# Nanobody design against a bacterial CobW C-terminal domain-containing protein

The binder covers two adjoining surfaces of this CobW C-terminal domain-containing protein: a helical face, where hydrophobic side chains lie among arginines, and a loop whose backbone is open to hydrogen bonding. All structures and binding outcomes here come from computation, and none has been measured.

Target sequence: MGNLGAMGDGELRGAGGMGAEMGLFKERKWEHDLAERSRARFLVRGLLGCTCPEEIFDHYQVRQQVIGSLPAVELMMGDRLLVWIIDGDKIAEPEQTLGRLLHAGRTERDGRGLNRFRLVVVGDFLSWEKQWAHLAEEMDPKVHLHVLPDMEDQCHVKQK

Starting nanobody: QVQLQESGGGLVQAGGSLRLSCTVSGRTGEYDAVGWFRQAAGKGREFVAAMYWVVGWTYHTDSVKGRFTISKDSAKNTMYLQMNSLKPEDTAVYYCAHGKNGRYFRNEDYVDNWGQGTQVTVSS

Predicted structure:
Amino acid sequence: MGNLGAMGDGELRGAGGMGAEMGLFKERKWEHDLAERSRARFLVRGLLGCTCPEEIFDHYQVRQQVIGSLPAVELMMGDRLLVWIIDGDKIAEPEQTLGRLLHAGRTERDGRGLNRFRLVVVGDFLSWEKQWAHLAEEMDPKVHLHVLPDMEDQCHVKQK
Amino acid sequence: QVQLQESGGGLVQAGGSLRLSCTVSGRTGEYDAVGWFRQAAGKGREFVAAMYWVVGWTYHTDSVKGRFTISKDSAKNTMYLQMNSLKPEDTAVYYCAHGKNGRYFRNEDYVDNWGQGTQVTVSS
């Protein structure tokens, strides 16, 4: 477990007060969806572009986390890959926050003896991706930033 | 080569609903996205909604959130866009679109195949 200050003992800081329970819908959805191997595999290979060995999908954990004051979903896969998924709507000051998240993820990756760290920001955040993905890889070639849209499972939507 | 055929466009009054269909034929890959873009008169083409075809995750642009729902009938290889609470601003030609690298699909430069388009007109 990473030691990143305001740990996930159920305390939510920086979540904007009134929206704390609503702000966890994305995290609960991601935690639920990624417990399924095929969806974790699609995220990691299809959306994040990882060429990791197939075996990482046989032994992985998905859990909720708090990084500083930010709720996140964490994948720790095959003793090789660390992924943090964070709601971009909760990042108030991106230029100050992205660097801290990338550094924290790198530190956590190293502390757990993992090979690679990928930070995933979900939402309307695409304008930040190009510069910060580049800066992350300049800092460490095994540290990456990805931006994904908010996603829903079609099975939770009424079918016609 | 993926081929796309849309249907379901038409004229509707503001507040009304329409359902667009897109039948997908041809060989699709594991990471493909299929979705909708739209182009209003005199404007560029903009992303509306999409699905990662195999995993079934869907996403949409903010302006249609809560009003448009994308779904799939896998037996018919057909994607649907249910458009509710339509506004005159939704008037556009709607294009079904397919991309082999789904992670970049919101950018029209990464669309590999387009449908012919279907007109949606929302009268006030």
């Amino acid at each position: 477990m990473g030691n990143l200050g305001a740990m996930g003992d159920g305390e939510l800081r920086g979540a904007g007060g009134m929206g704390a329970e609503m702000g966890l819908f994305k995290e609960r959805k991601w935690e639920h969806d990624l417990a399924e191997r095929s969806r974790a595999r699609f995220l990691v290979r299809g959306l994040l572009g990882c060429t990791c060995p197939e075996e990482i999908f046989d032994h992985y954990q998905v859990r909720q986390q708090v990084i500083g004051s930010l709720p996140a979903v964490e994948l720790m896969m095959g003793d090789r890959l660390l992924v943090w998924i964070i709601d971009g709507d909760k990042i108030a000051e991106p230029e100050q926050t992205l660097g801290r998240l990338l550094h924290a993820g790198r530190t956590e990756r190293d502390g757990r003896g993992l090979n690679r760290f990928r930070l995933v920001v979900v939402g309307d955040f695409l304008s930040w991706e190009k510069q910060w993905a580049h800066l992350a890889e300049e800092m460490d070639p095994k540290v990456h930033l990805h931006v994904l849209p908010d996603m829903e499972d079609q099975c939770h939507v009424k079918q016609k | 080569q993926v081929q796309l055929q849309e249907s379901g466009g038409g004229l509707v009054q503001a507040g009304g609903s329409l359902r667009l269909s897109c039948t997908v034929s041809g060989r699709t890959g594991e990471y493909d996205a299929v979705g909708w873009f739209r182009q209003a008169a005199g404007k560029g083409r903009e992303f509306v909604a999409a699905m990662y075809w195999v995993v079934g995750w869907t996403y949409h642009t903010d302006s249609v959130k809560g009003r448009f729902t994308i779904s799939k009938d896998s037996a018919k290889n057909t994607m649907y866009l249910q458009m509710n609470s339509l506004k005159p601003e939704d008037t556009a030609v709607y294009y079904c679109a397919h991309g082999k690298n789904g992670r970049y699909f919101r950018n029209e430069d990464y669309v590999d195949n387009w449908g012919q388009g279907t007109q949606v007109t929302v009268s006030s």

Numbering is sequential along each chain and follows no antibody scheme. At the start, the binder's Tyr31, Tyr52, Val55 and Trp57 gather around the target's helical Phe42. The binder's Gly56, Thr58 and Tyr59 follow the target's loop from Pro149 to Gln154. Every swap is made in the binder, on the running best.

Variant 1. After E30Y, Y31G, T58Y and Y59I, predicted binding is sharply reduced. No reliable pose emerges, so the new contacts are unknown. In CDR1, the swaps remove the carboxylate that pairs with the target's Arg41 and the ring that covers its Phe42, Arg45 and Gly46. In CDR2, they replace two residues that hold the target's loop. Any of these could matter, and the starting design stays.

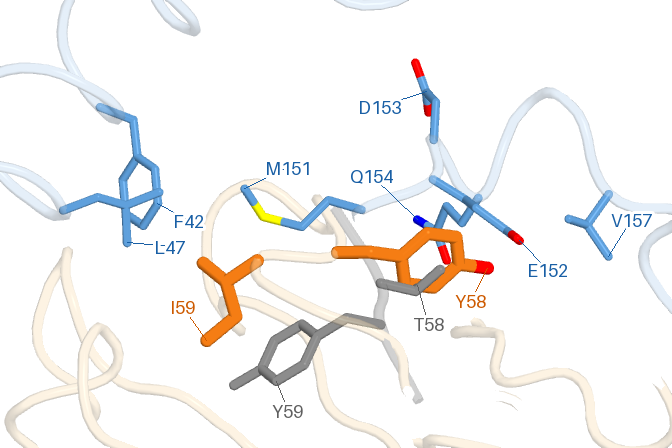
T58Y and Y59I are laid onto the earlier design's pose near the target's Met151, Glu152 and Gln154, with old side chains gray, new ones orange and target residues blue. Only one of the repeated predictions is pictured each time, with dashes for its possible hydrogen bonds; the description keeps to bonds found in a majority of the models.

Variant 2. Relative to the running best, T28V and Y31F in CDR1 are predicted to favor complex formation. Position 28 has no lasting contact as either residue, and Phe31 covers the target's Phe42, Arg45 and Gly46 just as tyrosine does. The hydroxyl therefore looks dispensable, and a less polar ring may suit this patch, though the unchanged contacts do not explain the gain. Both swaps carry forward.

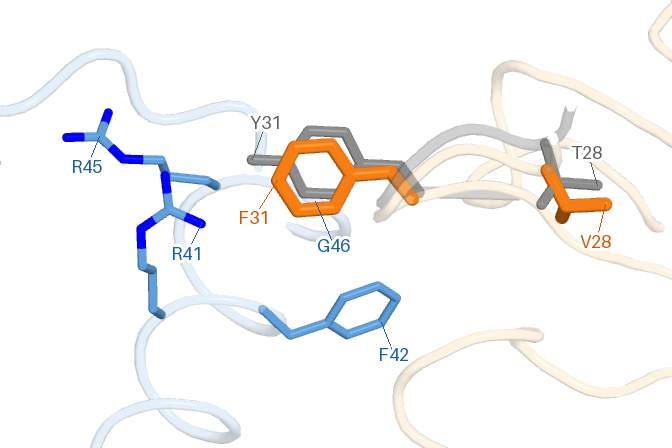
Y31F and T28V are shown with the target's Arg41, Phe42, Arg45 and Gly46.

Variant 3. With Y59R in CDR2 and R103K in CDR3, the modelled binder grips the target much worse. Arg59 still lies against the target's Pro149, but without an aromatic ring. Lys103 packs on the target's Leu47 and Leu148 and forms a salt bridge with Glu129, giving up arginine's hydrogen bonds to His146 and the Leu47 backbone. The binder's Trp57 also leaves the target's Trp30, and its Thr58 loses a hydrogen bond to the Glu152 backbone. The new charge pair apparently cannot compensate, and both swaps are dropped.

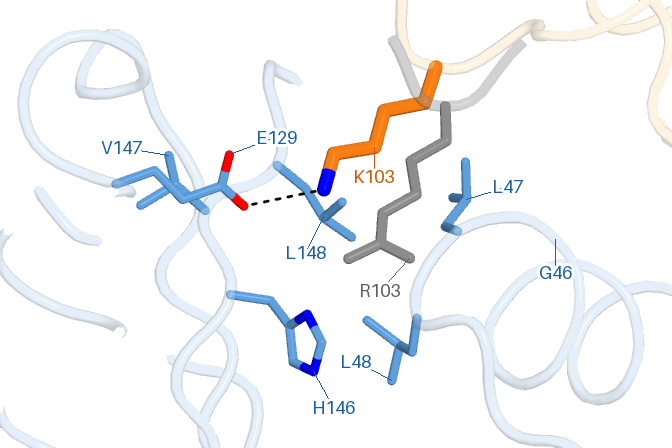
R103K is shown with the target's Leu47, Glu129, His146 and Leu148.

Variant 4. F31R, Y52L, V55T and R103S are expected to leave the binder holding the target far less tightly. The model settles on no dependable pose. Three of the swaps alter the hydrophobic ring of binder residues around the target's Phe42, and Arg31 would put a positive charge near the target's Arg45. Ser103 is probably too short for arginine's hydrogen bonds. These causes cannot be separated, and none of the swaps is kept.

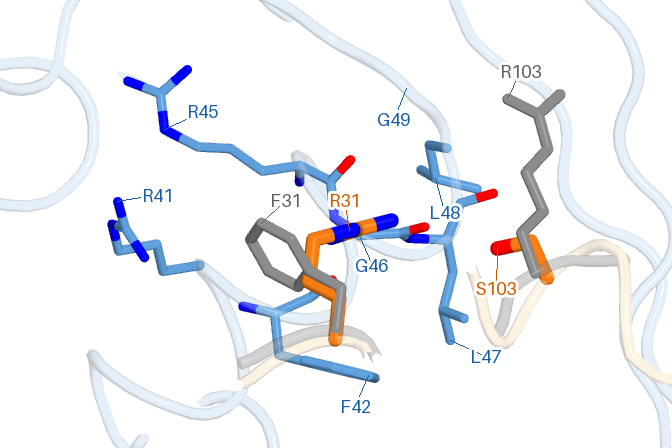
F31R and R103S are laid onto the earlier design's pose beside the target's Arg41, Phe42, Arg45 and Leu47.

Variant 5. For the binder carrying W57Q and R103M, predicted association is strongly disfavored relative to the running best. The complex is too uncertain to read new contacts from. Trp57 in CDR2 spans the target's Trp30, Arg39, Phe42, Leu47 and Met151, a breadth that a slim, polar glutamine is unlikely to match. Methionine at 103 also lacks arginine's side-chain hydrogen bond donors. Both are discarded.

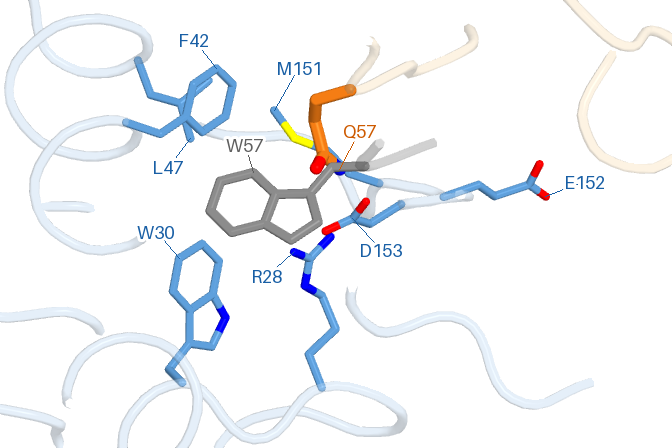
W57Q is shown with the target's Trp30, Phe42, Leu47 and Met151.

Variant 6. After F31L and Y59Q, computed binding falls steeply. Leu31 keeps the target's Phe42 and Gly46 but misses Arg45, while Gln59 stays on the target's Pro149. The binder's Tyr52 loses the target's Met151 and its Trp57 loses Trp30, although its Arg103 gains a salt bridge with Glu129. Flat rings may fill these two positions better than flexible chains do. The running best stands.

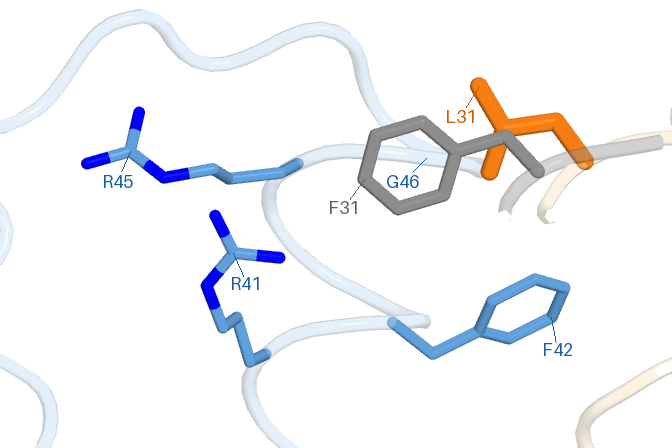
F31L is shown with the target's Arg41, Phe42, Arg45 and Gly46.

Variant 7. Against the running best, the CDR2 swaps Y52F, V55M, G56E and Y59G are predicted to disfavor the complex heavily. Phe52 keeps the target's Phe42 and Leu47 but not Met151, and Met55 adds Ser38 to valine's contacts with Arg39 and Phe42. Glu56 loses glycine's backbone hydrogen bond to the target's Gln154 and only grazes the loop, near the acidic Glu152 and Asp153. Gly59 gives up the target's Pro149 and just brushes Asp150. A looser hold on the loop is a plausible cause, and all four swaps are dropped.

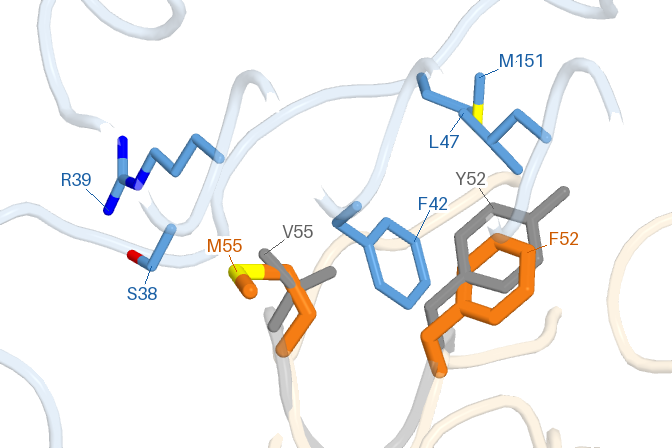
Y52F and V55M are shown with the target's Ser38, Arg39, Phe42, Leu47 and Met151.

Variant 8. With V54S in CDR2 and Y104N in CDR3, the binder is predicted to grip the target better. Neither old residue has a persistent contact, whereas Ser54 skims the target's Phe42 and Asn104 packs on its Pro149. The binder's framework Asp62 no longer sits close to the like-charged Asp124 of the target, though its Arg103 stops packing on Leu47. The added packing and eased repulsion may both help. The pair joins the running best.

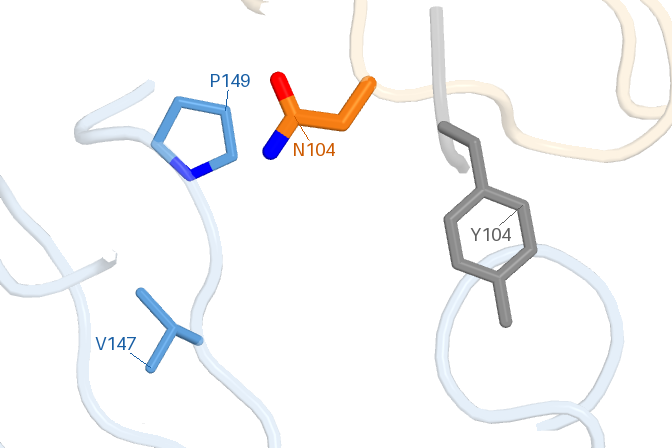
Y104N is shown with the target's Val147 and Pro149.

Variant 9. F31A and V55W are predicted to leave binding far weaker. No trustworthy pose is found. Both old residues rest on the target's Phe42: alanine removes the ring that also covers Arg45 and Gly46, and tryptophan may crowd the space that valine fills. Neither swap is kept.

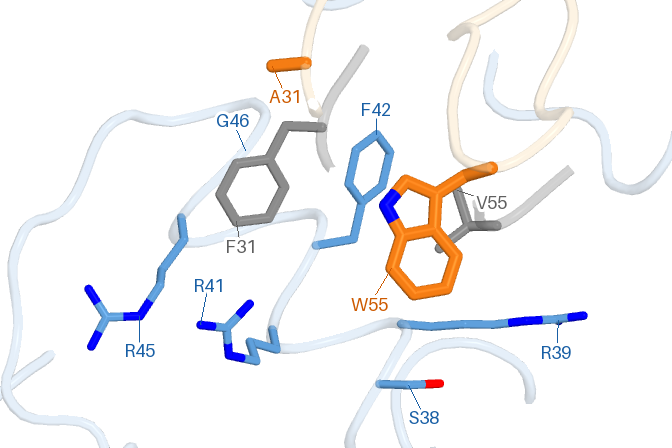
F31A and V55W are shown with the target's Arg39, Phe42, Arg45 and Gly46.

Variant 10. For the binder carrying T58I and N104Y, modelled association is disfavored relative to the running best. Ile58 keeps the backbone-to-backbone hydrogen bond with the target's Glu152 and packs along Glu152 to Gln154, but lacks the hydroxyl for threonine's additional bond. Restoring Tyr104 forfeits that position's contact with the target's Pro149. The binder's Arg103 and Arg106 pick up packing on the target's Leu47 and Pro149 respectively, but its Trp57 leaves Trp30 and its Asp62 again nears Asp124. Either swap could be responsible, and both are dropped.

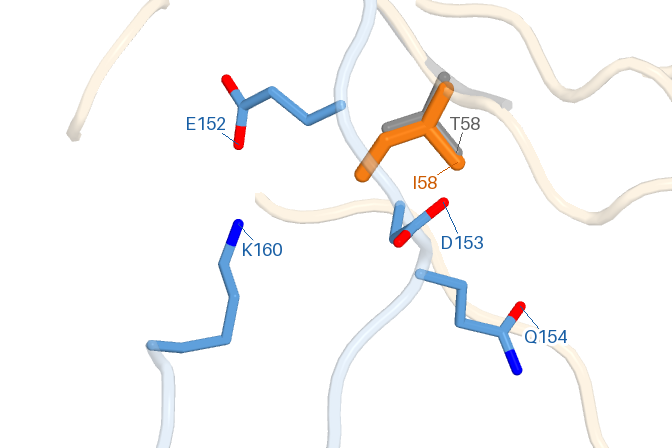
T58I is shown with the target's Glu152, Asp153 and Gln154.

Variant 11. After E30D and V55I, predicted binding is essentially unchanged. The shorter Asp30 loses the salt bridge with the target's Arg41 and only brushes Phe42. Ile55 packs on the target's Arg39 as well as Phe42, and the binder's framework Lys65 gains a salt bridge with Glu152. Gains and losses may cancel, or these contacts may count for little. The running best is retained.

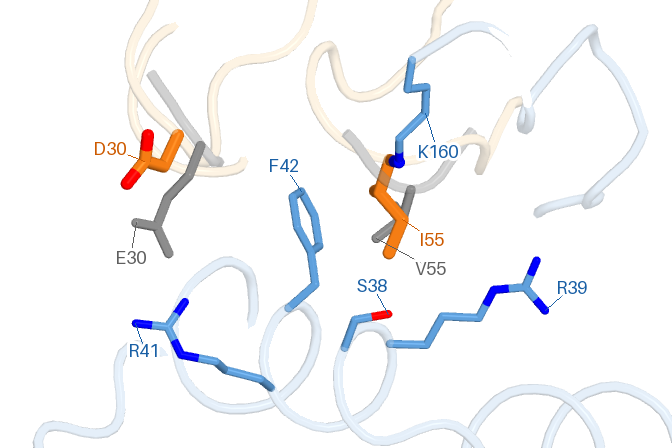
V55I and E30D are shown with the target's Arg39, Arg41 and Phe42.

Variant 12. Relative to the running best, Y52P and Y59F are computed to disfavor complex formation. Pro52 touches only the target's Phe42, giving up tyrosine's reach to Leu47 and Met151. Phe59 preserves the packing on the target's Pro149 and Met151 and adds Asp150. The binder's Phe31 and Trp57 gain the target's Arg41 and Leu34 respectively, while its Asp62 approaches Asp124. The missing ring at 52 looks the likelier cost, but neither swap carries forward.

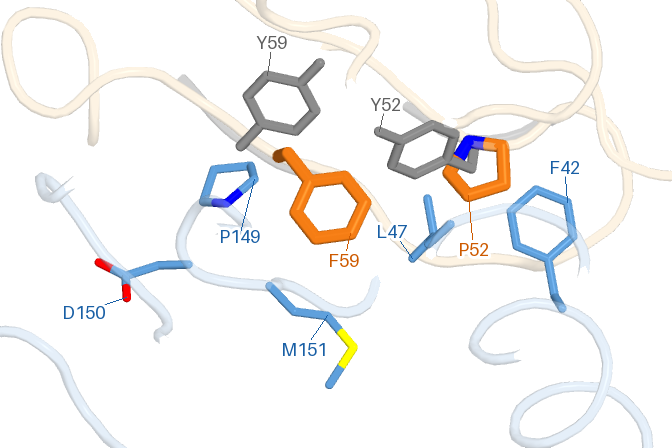
Y59F and Y52P are shown with the target's Phe42, Leu47, Pro149 and Met151.

Variant 13. With W57F and N104T, the modelled binder grips the target worse. Phe57 keeps the target's Arg39, Phe42 and Met151 and adds Asp153, but loses Trp30, Leu43, Leu47 and the hydrogen bond to Asp33. Thr104 stays on the target's Pro149, and the binder's Arg106 gains a hydrogen bond to the Val147 backbone. This points to tryptophan's larger ring and NH donor as the probable loss. Both swaps are set aside.

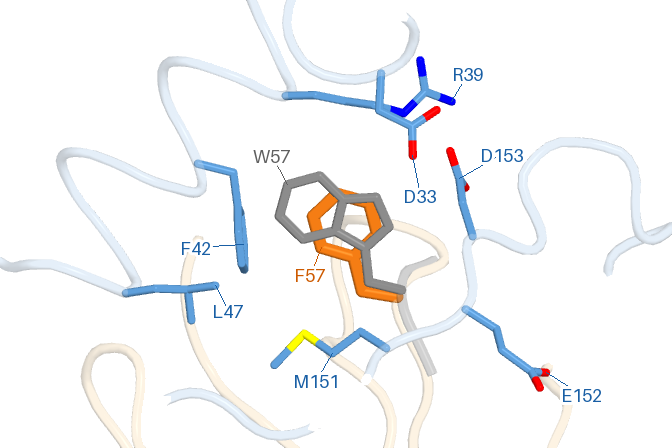
W57F is shown with the target's Asp33, Arg39, Phe42, Leu47 and Met151.

Variant 14. The CDR3 swaps N101V, G102T, N107D and Y110D are expected to leave the binder holding the target more tightly. Where asparagine only skims the target's Gly46, Val101 packs on Phe42, Gly46 and Leu47, a nonpolar patch that suits its branched side chain. Thr102 touches the target's Gly46 lightly, and positions 107 and 110 still make no stable contact. The binder's Val55 gains a backbone hydrogen bond to the target's Arg39, although its Trp57 leaves Leu47 and its Asp62 is again near Asp124. Val101 is the most visible explanation, but it is never tested alone. All four carry forward.

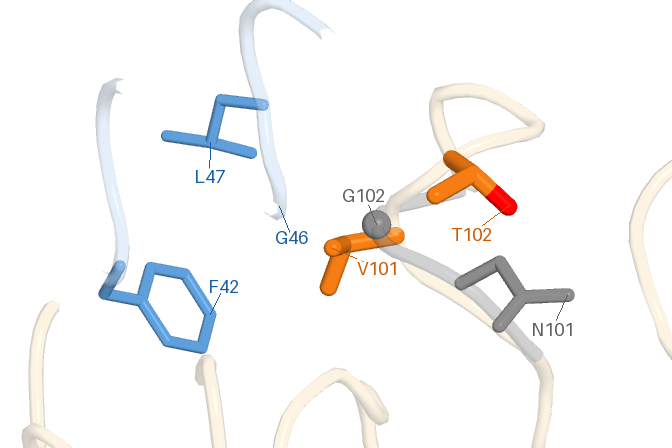
N101V and G102T are shown with the target's Phe42, Gly46 and Leu47.

Variant 15. For the binder carrying Y52I, G56K, T58D and R106M, predicted association is far less favorable than for the running best. No pose can be assigned with confidence. The swaps remove the ring that bridges the target's Phe42, Leu47 and Met151, and put charges at two positions that hydrogen-bond to its loop, with Asp58 facing the acidic Glu152. They also replace the arginine that packs on the target's Leu126 and bonds to the Val147 backbone. The whole set is dropped.

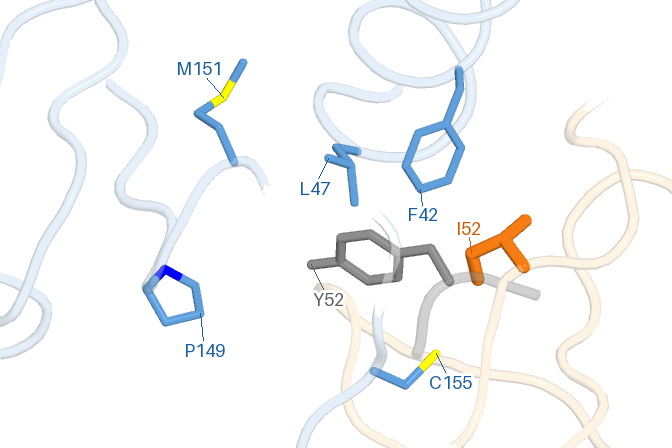
Y52I is shown with the target's Phe42, Leu47 and Met151.

Variant 16. After Y52G and G56A, computed binding is greatly reduced. The pose shifts, with Gly52 scarcely reaching the target's Phe42 and Ala56 packing on Val157 instead of bonding to the Gln154 backbone. The binder's Trp57 regains the target's Leu47 but loses Trp30 and the Asp33 hydrogen bond, and its Val55 loses the bond to Arg39. An emptied position 52, a methyl group at 56, or both may unseat CDR2. Neither is kept.

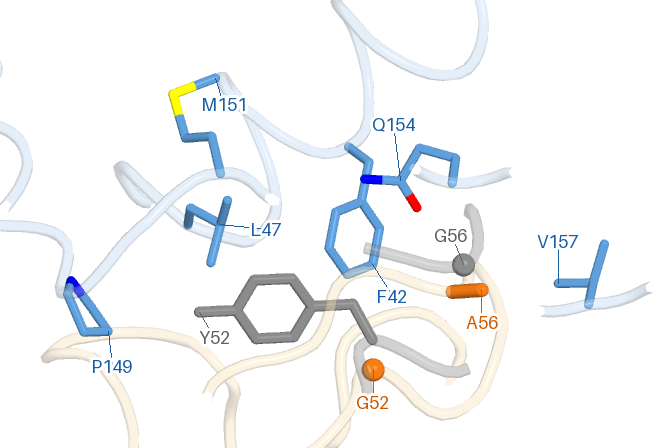
Y52G and G56A are shown with the target's Phe42, Leu47, Met151, Gln154 and Val157.

Variant 17. Compared with the running best, Y52F and T58K are predicted to disfavor the complex. Phe52 keeps all of tyrosine's packing here, and the binder's Trp57 regains the target's Leu47. Lys58 retains the backbone-to-backbone bond with the target's Glu152 and packs on Glu152 and Asp153, yet forms no salt bridge with either. It loses threonine's additional hydrogen bond and the contact with the target's Gln154. As in variant 10, the threonine hydroxyl may be missed, though a cost from Y52F cannot be excluded. Both are dropped.

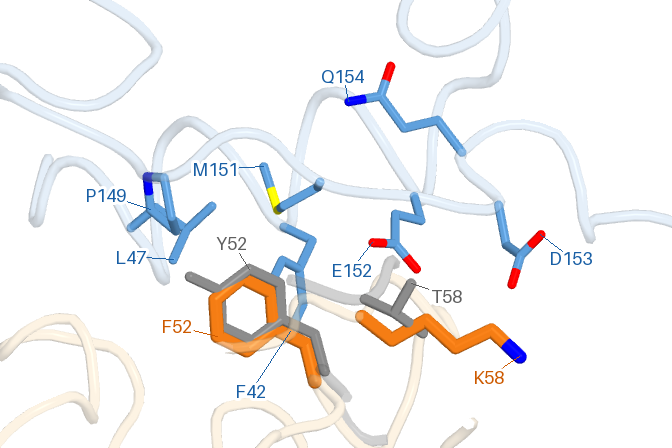
T58K and Y52F are shown with the target's Phe42, Met151, Glu152, Asp153 and Gln154.

The best design overall is variant 14, which carries T28V, Y31F, V54S, N101V, G102T, Y104N, N107D and Y110D. It is predicted to bind far better than the start, with a confidently modelled interface.

Final nanobody: QVQLQESGGGLVQAGGSLRLSCTVSGRVGEFDAVGWFRQAAGKGREFVAAMYWSVGWTYHTDSVKGRFTISKDSAKNTMYLQMNSLKPEDTAVYYCAHGKVTRNFRDEDDVDNWGQGTQVTVSS

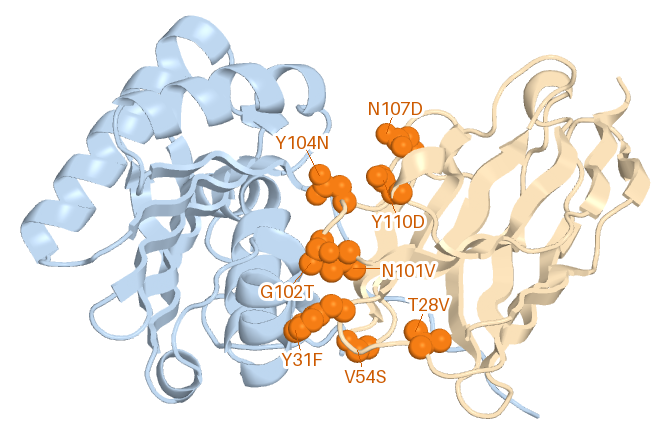
The whole final complex is shown with the target pale blue, the binder pale orange and the side chains that differ from the start as orange spheres.

On the helical face, the predictions favor enclosing the target's Phe42 with hydrophobic side chains. In the binder, that means phenylalanine at 31, tyrosine at 52, valine or isoleucine at 55, and valine at 101. Tryptophan at 57 ties this cluster to the target's Trp30, Asp33 and Met151. The binder's Glu30 pairs with the target's Arg41, though that salt bridge appears replaceable.

Along the target's loop, the predictions favor glycine at binder position 56 for the backbone bond to Gln154, threonine at 58 for the bonds to Glu152, and an aromatic ring at 59 over Pro149 and Met151. The binder's framework extends this contact, with Lys65 pairing with the target's Asp150, Lys72 bonding to Gln154, Thr69 and Ser71 on Cys155, and Tyr80 on Val157. The binder's Arg106 holds the target's Leu126 and Val147.

The predictions argue against removing the rings at binder positions 31, 52 and 59, shrinking Trp57, or replacing Gly56 or Thr58. Swapping out Arg103 also appears only in variants with much weaker predicted binding. Every variant combines swaps, so these preferences are inferences from patterns. The predicted gains come from keeping the core intact while changing residues at its margins.